# Nanobody recognition of a 4Fe-4S binding domain protein

A glutamine, next to an aspartate at the end of a short helix, lay in the middle of the site that a nanobody addressed on a 4Fe-4S binding domain protein from Bacillota. All structures and outcomes described here were computed, and none was tested by experiment.

Target sequence: MGQYFNVKKNFGFGCMRLPLKGKDIDYENFSKMVDVFLENGFNYFDTAHGYMDGKSELALKKCLTTRYPRDQYVLTDKLSTHHFNRQEEIRPLLESQLQACGVEYFDFYLMHAQDKNIFDD

Starting nanobody: EVQLVESGGGLVQAGGSLGLSCSASGLPFGRFGYGWYRQAPGKQREFVARISNILRIRYADTVKGRFTISRDNAKNTVYLQMNSLKPEDTAVYYCSSILRRSDEYWGQGTLVTVSS

Co-folded model of the target and the binder:
Amino acid sequence: MGQYFNVKKNFGFGCMRLPLKGKDIDYENFSKMVDVFLENGFNYFDTAHGYMDGKSELALKKCLTTRYPRDQYVLTDKLSTHHFNRQEEIRPLLESQLQACGVEYFDFYLMHAQDKNIFDD
Amino acid sequence: EVQLVESGGGLVQAGGSLGLSCSASGLPFGRFGYGWYRQAPGKQREFVARISNILRIRYADTVKGRFTISRDNAKNTVYLQMNSLKPEDTAVYYCSSILRRSDEYWGQGTLVTVSS
């Protein structure tokens, strides 16, 4: 019990692996999970552009951001360095991620490093 | 079953101060966001201030720097401190609460009159 309070950073909802119904995301189950998570006082969600082939960001729109006021949760999105080759590509990607998630801003936007060497690009 | 009760309204001279309270019952207070709205005679209801369940605060431009919203989760109460009041602040002030976009509740309002 006391160990949990020492790792509060781990109380986020990671959207890398969402519940499935067959091959598709189980939106009903995910919505219920979002509701329970928020009802228990947690408020941090994170996703990334590549999670579930882009379906993670879209599921957040359907199950979280269209259902709850934007200021009641913290949302982090990420962009892996292998999704772009030039700096000017970042802004259009960010805009597409905002649209996919159905929000006007992310609380945090992170570069998601991979095992690949970034010097190759 | 959900009740929001505003109090603290009254008559005050321009330049003065007034504190409003909103007492909430019948809901799990700490999970809701709360806001203050106002409606002057013959005008549409307008946003004044909001404080979320995670303590994010937003103000309308017309009140920023003069009004302060706060909440006390232990007392299930939301406050609006209004300073440097102007005749244009005259309105019925409403407390609102929201959990999901489909779950919004309103109080009956409290009248604030600012005389010149």

Numbering runs sequentially along each chain rather than by an antibody scheme. That glutamine was the target's Gln72, and both CDR2 and CDR3 of the binder reached it. CDR2 also covered the neighbouring Asp71, CDR3 lay along target residues 65 to 69 and reached Asp35, and CDR1 touched Glu39. Each candidate was made by swapping binder residues in the incumbent, the best design so far, and was compared with it.

## 1. Arg50Gln/Ile98Phe/Arg100Tyr

Arg50Gln/Ile98Phe/Arg100Tyr merited a look because it severely impaired predicted binding. No reliable pose emerged. In the starting design, the binder's Arg50 and Arg100 formed salt bridges with the target's Asp71 and Asp35, respectively, while binder Ile98 rested on target Pro69. Removing two charge pairs was a plausible cause, though the three swaps could not be separated.

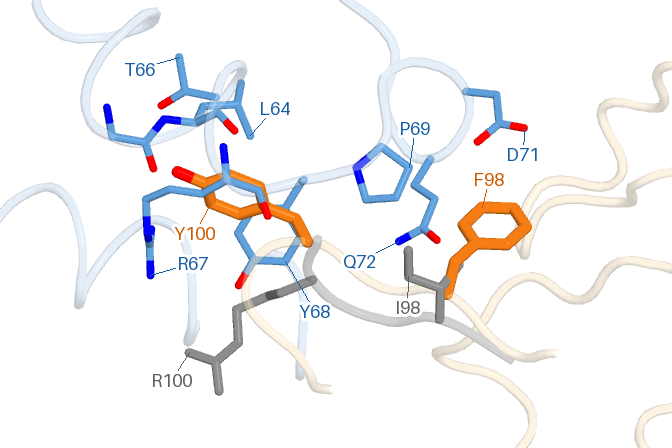
Arg100Tyr and Ile98Phe overlaid on the incumbent's pose near target Arg67, Tyr68 and Pro69, with old side chains gray, new ones orange and target residues blue. In every panel, a dashed line is a polar contact in that particular model; some don't hold up in repeat predictions, and the text doesn't count them.

## 2. Ile54Leu/Ile98Gln/Leu99Met

The Ile54Leu/Ile98Gln/Leu99Met candidate's affinity was estimated to be higher than the incumbent's. In CDR2, Leu54 kept its predecessor's contacts with the target's Asn43, Gln72 and Tyr73 but left Asp71. In CDR3, Gln98 still lay against target Pro69, and Met99 moved from target Tyr68 to Leu38 and Glu39, keeping its backbone hydrogen bond to Gln72.

The binder's unchanged Arg100 gained packing against target Asp35, a salt bridge with Glu39 and a hydrogen bond to Tyr68. A closer fit of CDR3 may explain the gain, but no single swap could be credited. All three were carried forward.

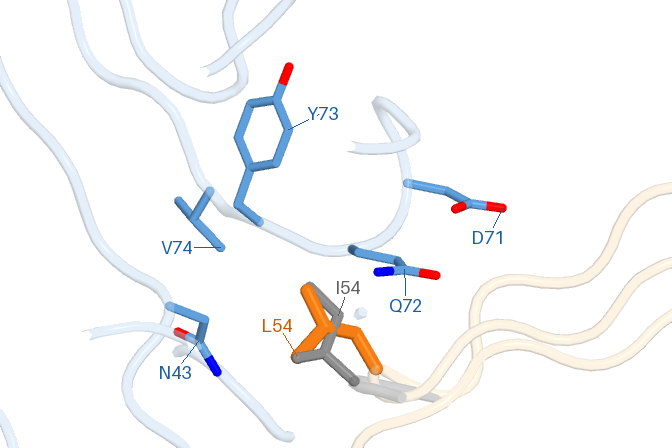
Ile54Leu beside target Asn43, Asp71, Gln72 and Tyr73.

## 3. Asn53His/Arg100Glu

For binding to the target, Asn53His/Arg100Glu was predicted to be highly detrimental. The binder had no dependable placement. Its Asn53 had touched target Gln72, and its Arg100 had paired with target Asp35 and Glu39. A glutamate facing two carboxylates would be expected to repel them, although the histidine may also have contributed.

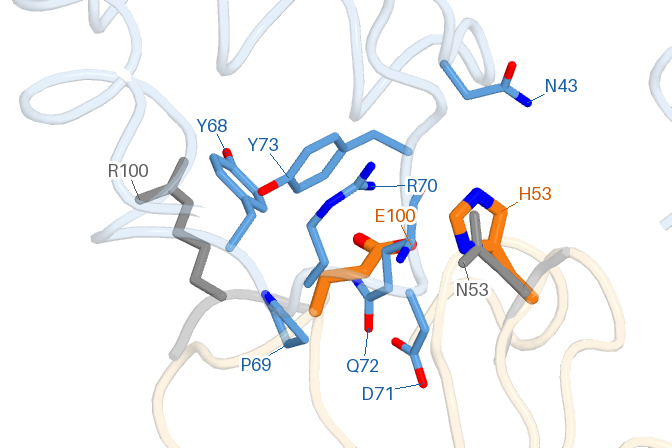
Arg100Glu and Asn53His overlaid on the incumbent's pose near target Tyr68, Asp71 and Gln72.

## 4. Met99Leu/Arg101Trp

Met99Leu/Arg101Trp deserved attention because it weakened modelled binding. Leu99 gave up methionine's contacts with target Leu38 and Glu39 and only grazed Tyr68, Pro69 and Gln72. Trp101 lost arginine's hydrogen bonds to the backbone of target Thr65 and Tyr68, along with its packing on Thr66. Between them, the binder's Arg100 lost its packing on target Asp35 and its hydrogen bond to Tyr68, suggesting a looser CDR3.

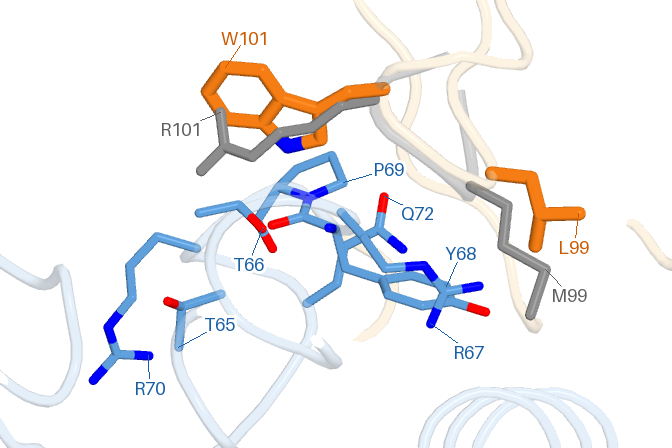
Arg101Trp and Met99Leu beside target residues Thr65 to Arg70 and Gln72.

## 5. Arg101Leu

The Arg101Leu candidate's estimated affinity was close to the incumbent's. Leucine could not make arginine's side-chain hydrogen bonds, yet it preserved the packing along target Thr66, Arg67, Tyr68 and Pro69 and the backbone-to-backbone hydrogen bond with Arg67. Shape and main-chain pairing therefore seemed to matter more here than charge. The incumbent kept Arg101.

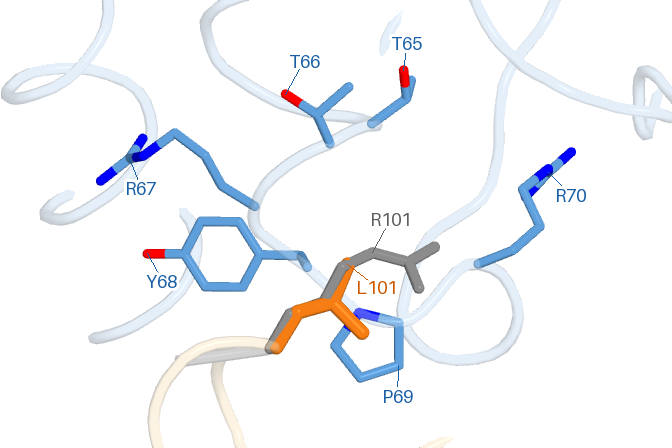
Arg101Leu against target Thr66, Arg67, Tyr68 and Pro69.

## 6. Arg56Ile

As far as predicted binding went, Arg56Ile was detrimental. This CDR2 arginine had formed a salt bridge with target Asp107 and a hydrogen bond to the backbone of Tyr73, whereas isoleucine retained only the packing on Asp71. The binder's Met99 gained contact with target Tyr68, and a like-charge approach to target Arg70 disappeared, but these apparently did not repay the lost polar bonds.

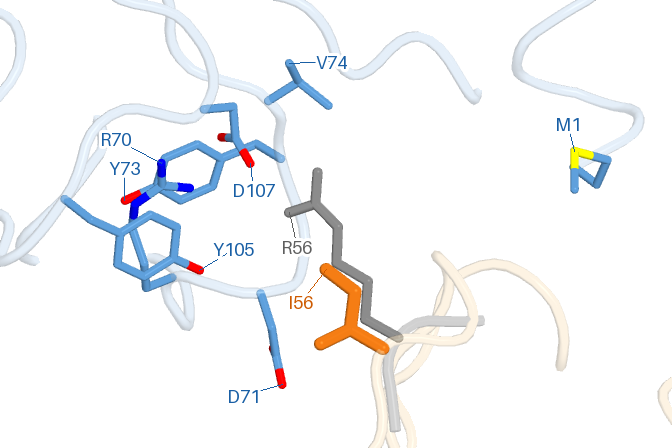
Arg56Ile near target Arg70, Asp71, Tyr73 and Asp107.

## 7. Arg101Trp

Arg101Trp on its own was worth examining because it greatly impaired computed binding. Tryptophan kept the main-chain bond to target Arg67 but lost the hydrogen bonds to Thr65 and Tyr68. Leucine had lost those harmlessly, so the likelier problem was the bulky indole: contact with target Thr66 vanished, as did the hydrogen bond from binder Arg100 to target Tyr68. The contacts did not explain why the drop was larger than in candidate 4.

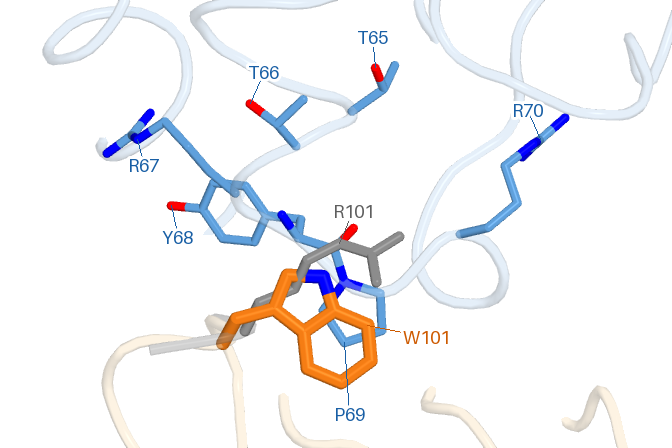
Arg101Trp alongside target residues Thr65 to Arg70.

## 8. Phe32Glu/Leu54Gln

The Phe32Glu/Leu54Gln candidate's affinity was estimated to be far below the incumbent's. No credible complex was obtained. The binder's Phe32 had only brushed target Gln72, while its Leu54 had nestled against Asn43, Gln72 and Tyr73. A polar amide may have suited that niche poorly, or replacing an aromatic ring with a charge may have unsettled CDR1.

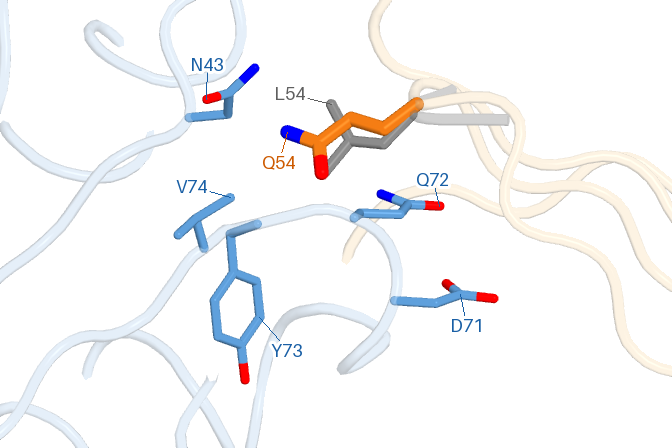
Leu54Gln overlaid on the incumbent's pose near target Asn43, Gln72 and Tyr73.

## 9. Asn53Tyr

In terms of binding the target, Asn53Tyr was predicted to be detrimental. Asparagine had packed against target Gln72; the longer tyrosine reached Gly41, touching it and hydrogen-bonding to its backbone. Gln72 gained hydrogen bonds with the backbone of binder residues 31 and 53 but lost those with binder Arg50 and Met99, and binder Arg100 no longer packed on target Asp35. The new bonds seemed to come at the cost of a better arrangement.

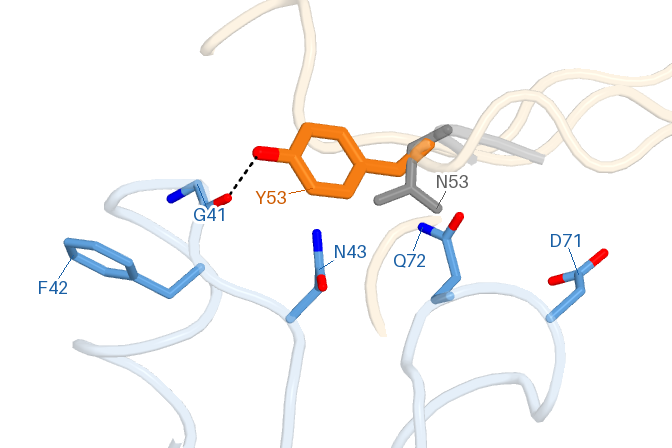
Asn53Tyr near target Gly41, Asn43 and Gln72.

## 10. Arg50Gly/Leu54Ala/Arg100Gly

Arg50Gly/Leu54Ala/Arg100Gly merited a look because it sharply reduced predicted binding. The pose became uncertain. These truncations removed the side chains that had paired with target Asp71, Asp35 and Glu39 and most of the one that had lain against Asn43 and Tyr73. Probably too little remained to locate the binder.

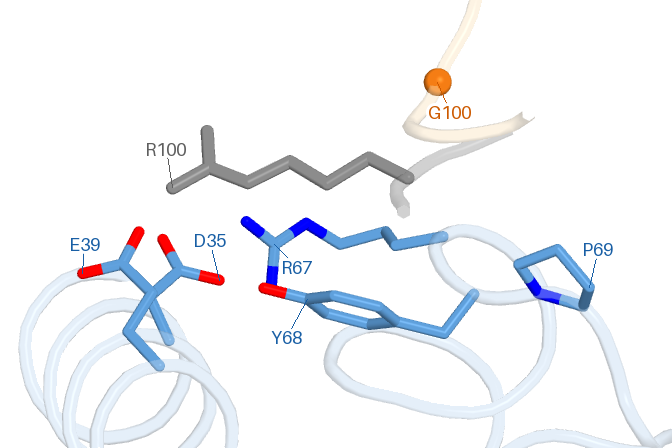
Arg100Gly overlaid on the incumbent's pose near target Asp35, Glu39 and Tyr68.

## 11. Arg56Lys/Arg100Tyr

The Arg56Lys/Arg100Tyr candidate's estimated affinity was much lower than the incumbent's. Again there was no trustworthy pose. Lysine preserved the charge that had paired with target Asp107, though with less reach and fewer hydrogen-bond donors. Tyrosine could not replace the salt bridges to target Asp35 and Glu39, which made it the stronger suspect, although it was not tested alone.

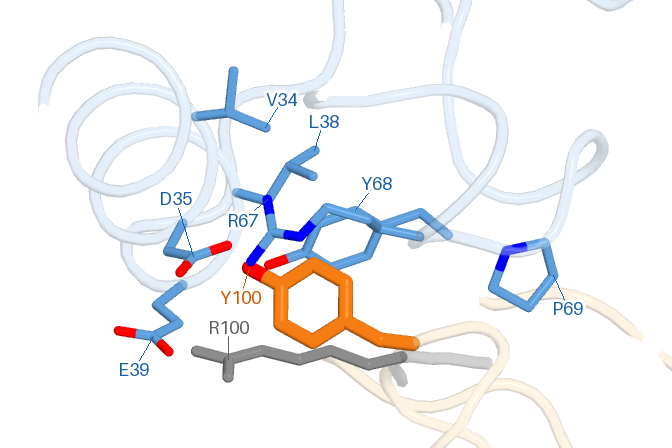
Arg100Tyr overlaid on the incumbent's pose near target Asp35, Leu38, Glu39 and Tyr68.

## 12. Arg31Ile/Glu104Arg

As far as modelled binding went, Arg31Ile/Glu104Arg was beneficial. In CDR1, Ile31 kept arginine's packing on target Glu39 while giving up a hydrogen bond to its backbone. Binder position 104, in CDR3, made no lasting contact before or after. The binder's Met99 gained packing on target Tyr68, but the contacts did not clearly account for the improvement. Both swaps entered the incumbent.

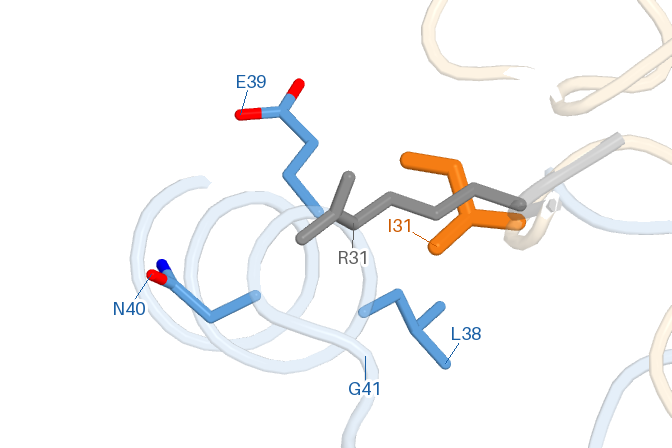
Arg31Ile beside target Leu38, Glu39, Asn40 and Gly41.

## 13. Gly30Leu/Phe32Leu

Gly30Leu/Phe32Leu deserved attention because it impaired predicted binding. Binder position 30 had no persistent target contact as either residue, and Leu32 lost only phenylalanine's faint touch on target Gln72. So small a change in contacts left the result unexplained, though an altered CDR1 conformation was possible.

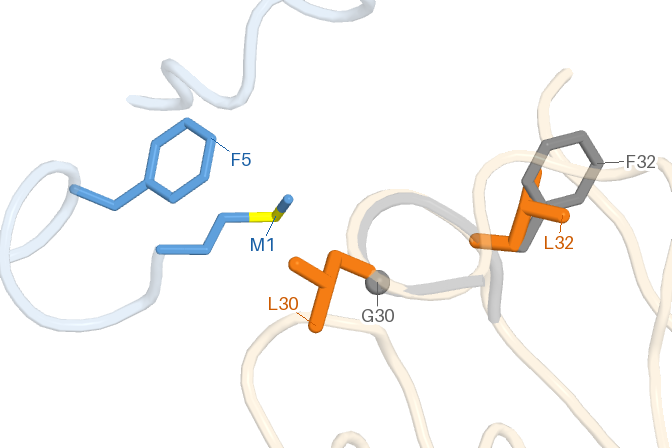
Gly30Leu and Phe32Leu with target Met1 and Phe5.

## 14. Met99Phe

The Met99Phe candidate's affinity was estimated to exceed the incumbent's. Phenylalanine touched the same target residues as methionine, Leu38, Glu39 and Tyr68, and kept the backbone hydrogen bond to Gln72. With the partners unchanged, the gain probably came from a broad, rigid ring filling this largely nonpolar space better than a flexible chain. Phe99 was carried forward.

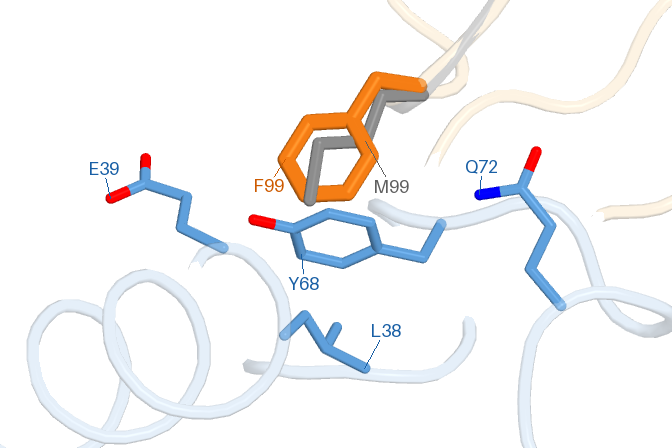
Met99Phe among target Leu38, Glu39, Tyr68 and Gln72.

## 15. Ile31Tyr/Arg50Tyr/Arg100Ile

For binding to the target, Ile31Tyr/Arg50Tyr/Arg100Ile was computed to be strongly detrimental. The binder found no well-defined position. Tyr31 added bulk where isoleucine had met target Glu39, and the other swaps withdrew the positive charges facing target Asp71, Asp35 and Glu39. The lost salt bridges were again a likely cause.

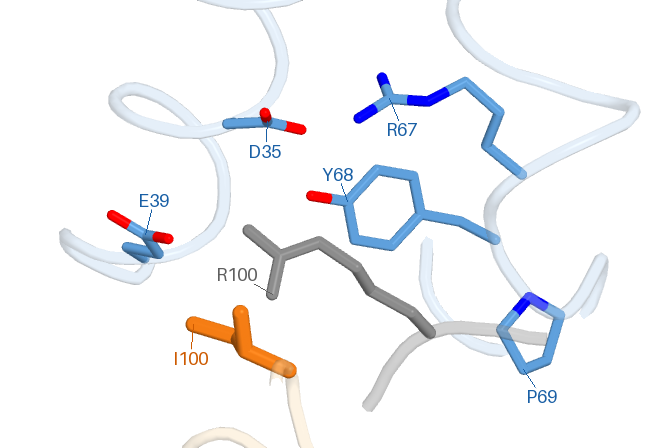
Arg100Ile overlaid on the incumbent's pose near target Asp35, Glu39 and Tyr68.

## 16. Arg50His/Leu54Phe/Arg101Trp

Arg50His/Leu54Phe/Arg101Trp was worth examining because it greatly weakened predicted binding. His50 still touched target Asp71 but lost the salt bridge and the hydrogen bond to Gln72. Phe54 lost contact with target Tyr73, and Trp101 again lost its hold on Thr65 and Thr66.

The binder's Ser52 and Asn53 also lost hydrogen bonds to the backbone of target Asp71 and Gln72, while binder Ile31 gained a backbone hydrogen bond to Gln72. CDR2 appeared to have loosened, although Arg101Trp alone had already caused a large drop.

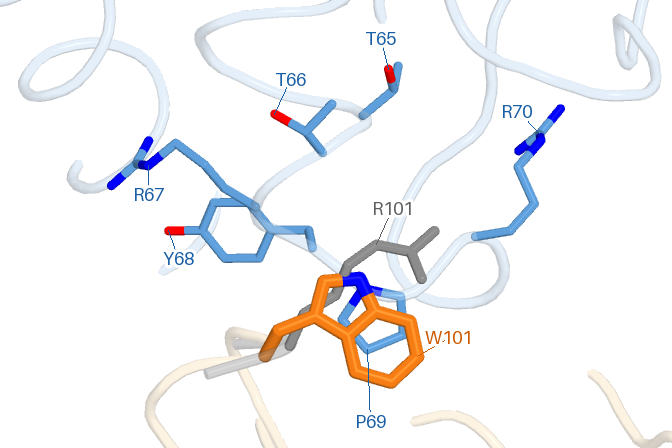
Arg101Trp near target Thr65, Thr66, Arg67, Tyr68 and Pro69.

## What this target asks of a binder

Candidate 14 was the best overall, with a confidently modelled interface and far better predicted binding than the starting design. Its net changes were Arg31Ile, Ile54Leu, Ile98Gln, Leu99Phe and Glu104Arg.

Final nanobody: EVQLVESGGGLVQAGGSLGLSCSASGLPFGIFGYGWYRQAPGKQREFVARISNLLRIRYADTVKGRFTISRDNAKNTVYLQMNSLKPEDTAVYYCSSQFRRSDRYWGQGTLVTVSS

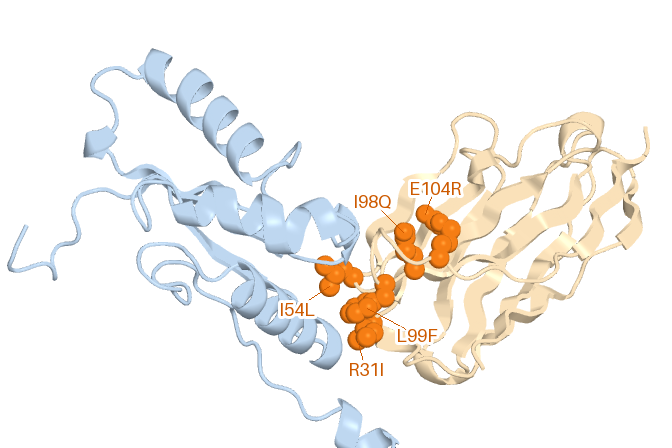
The final complex, with the target pale blue, the binder pale orange and side chains that differ from the start shown as orange spheres.

The predictions favored arginines at binder positions 50, 56 and 100, facing the target's Asp71, Asp107 and Asp35/Glu39 pair, respectively. Only Arg56 was tested alone, but every candidate that replaced either of the others fared far worse. Around the target's Asp71 and Gln72, they favored the small polar Ser52 and Asn53 of the binder, flanked by an aliphatic residue at 54. Binder position 99 did best with phenylalanine against target Leu38, Glu39 and Tyr68, while position 101 accepted arginine or leucine along target residues 66 to 69.

The predictions argued against tryptophan at binder position 101, tyrosine at 53, and removing the charges that met the target's acidic residues. More tentatively, they favored leaving the binder's Phe32 in place, since both candidates that changed it, each with another swap, lost ground.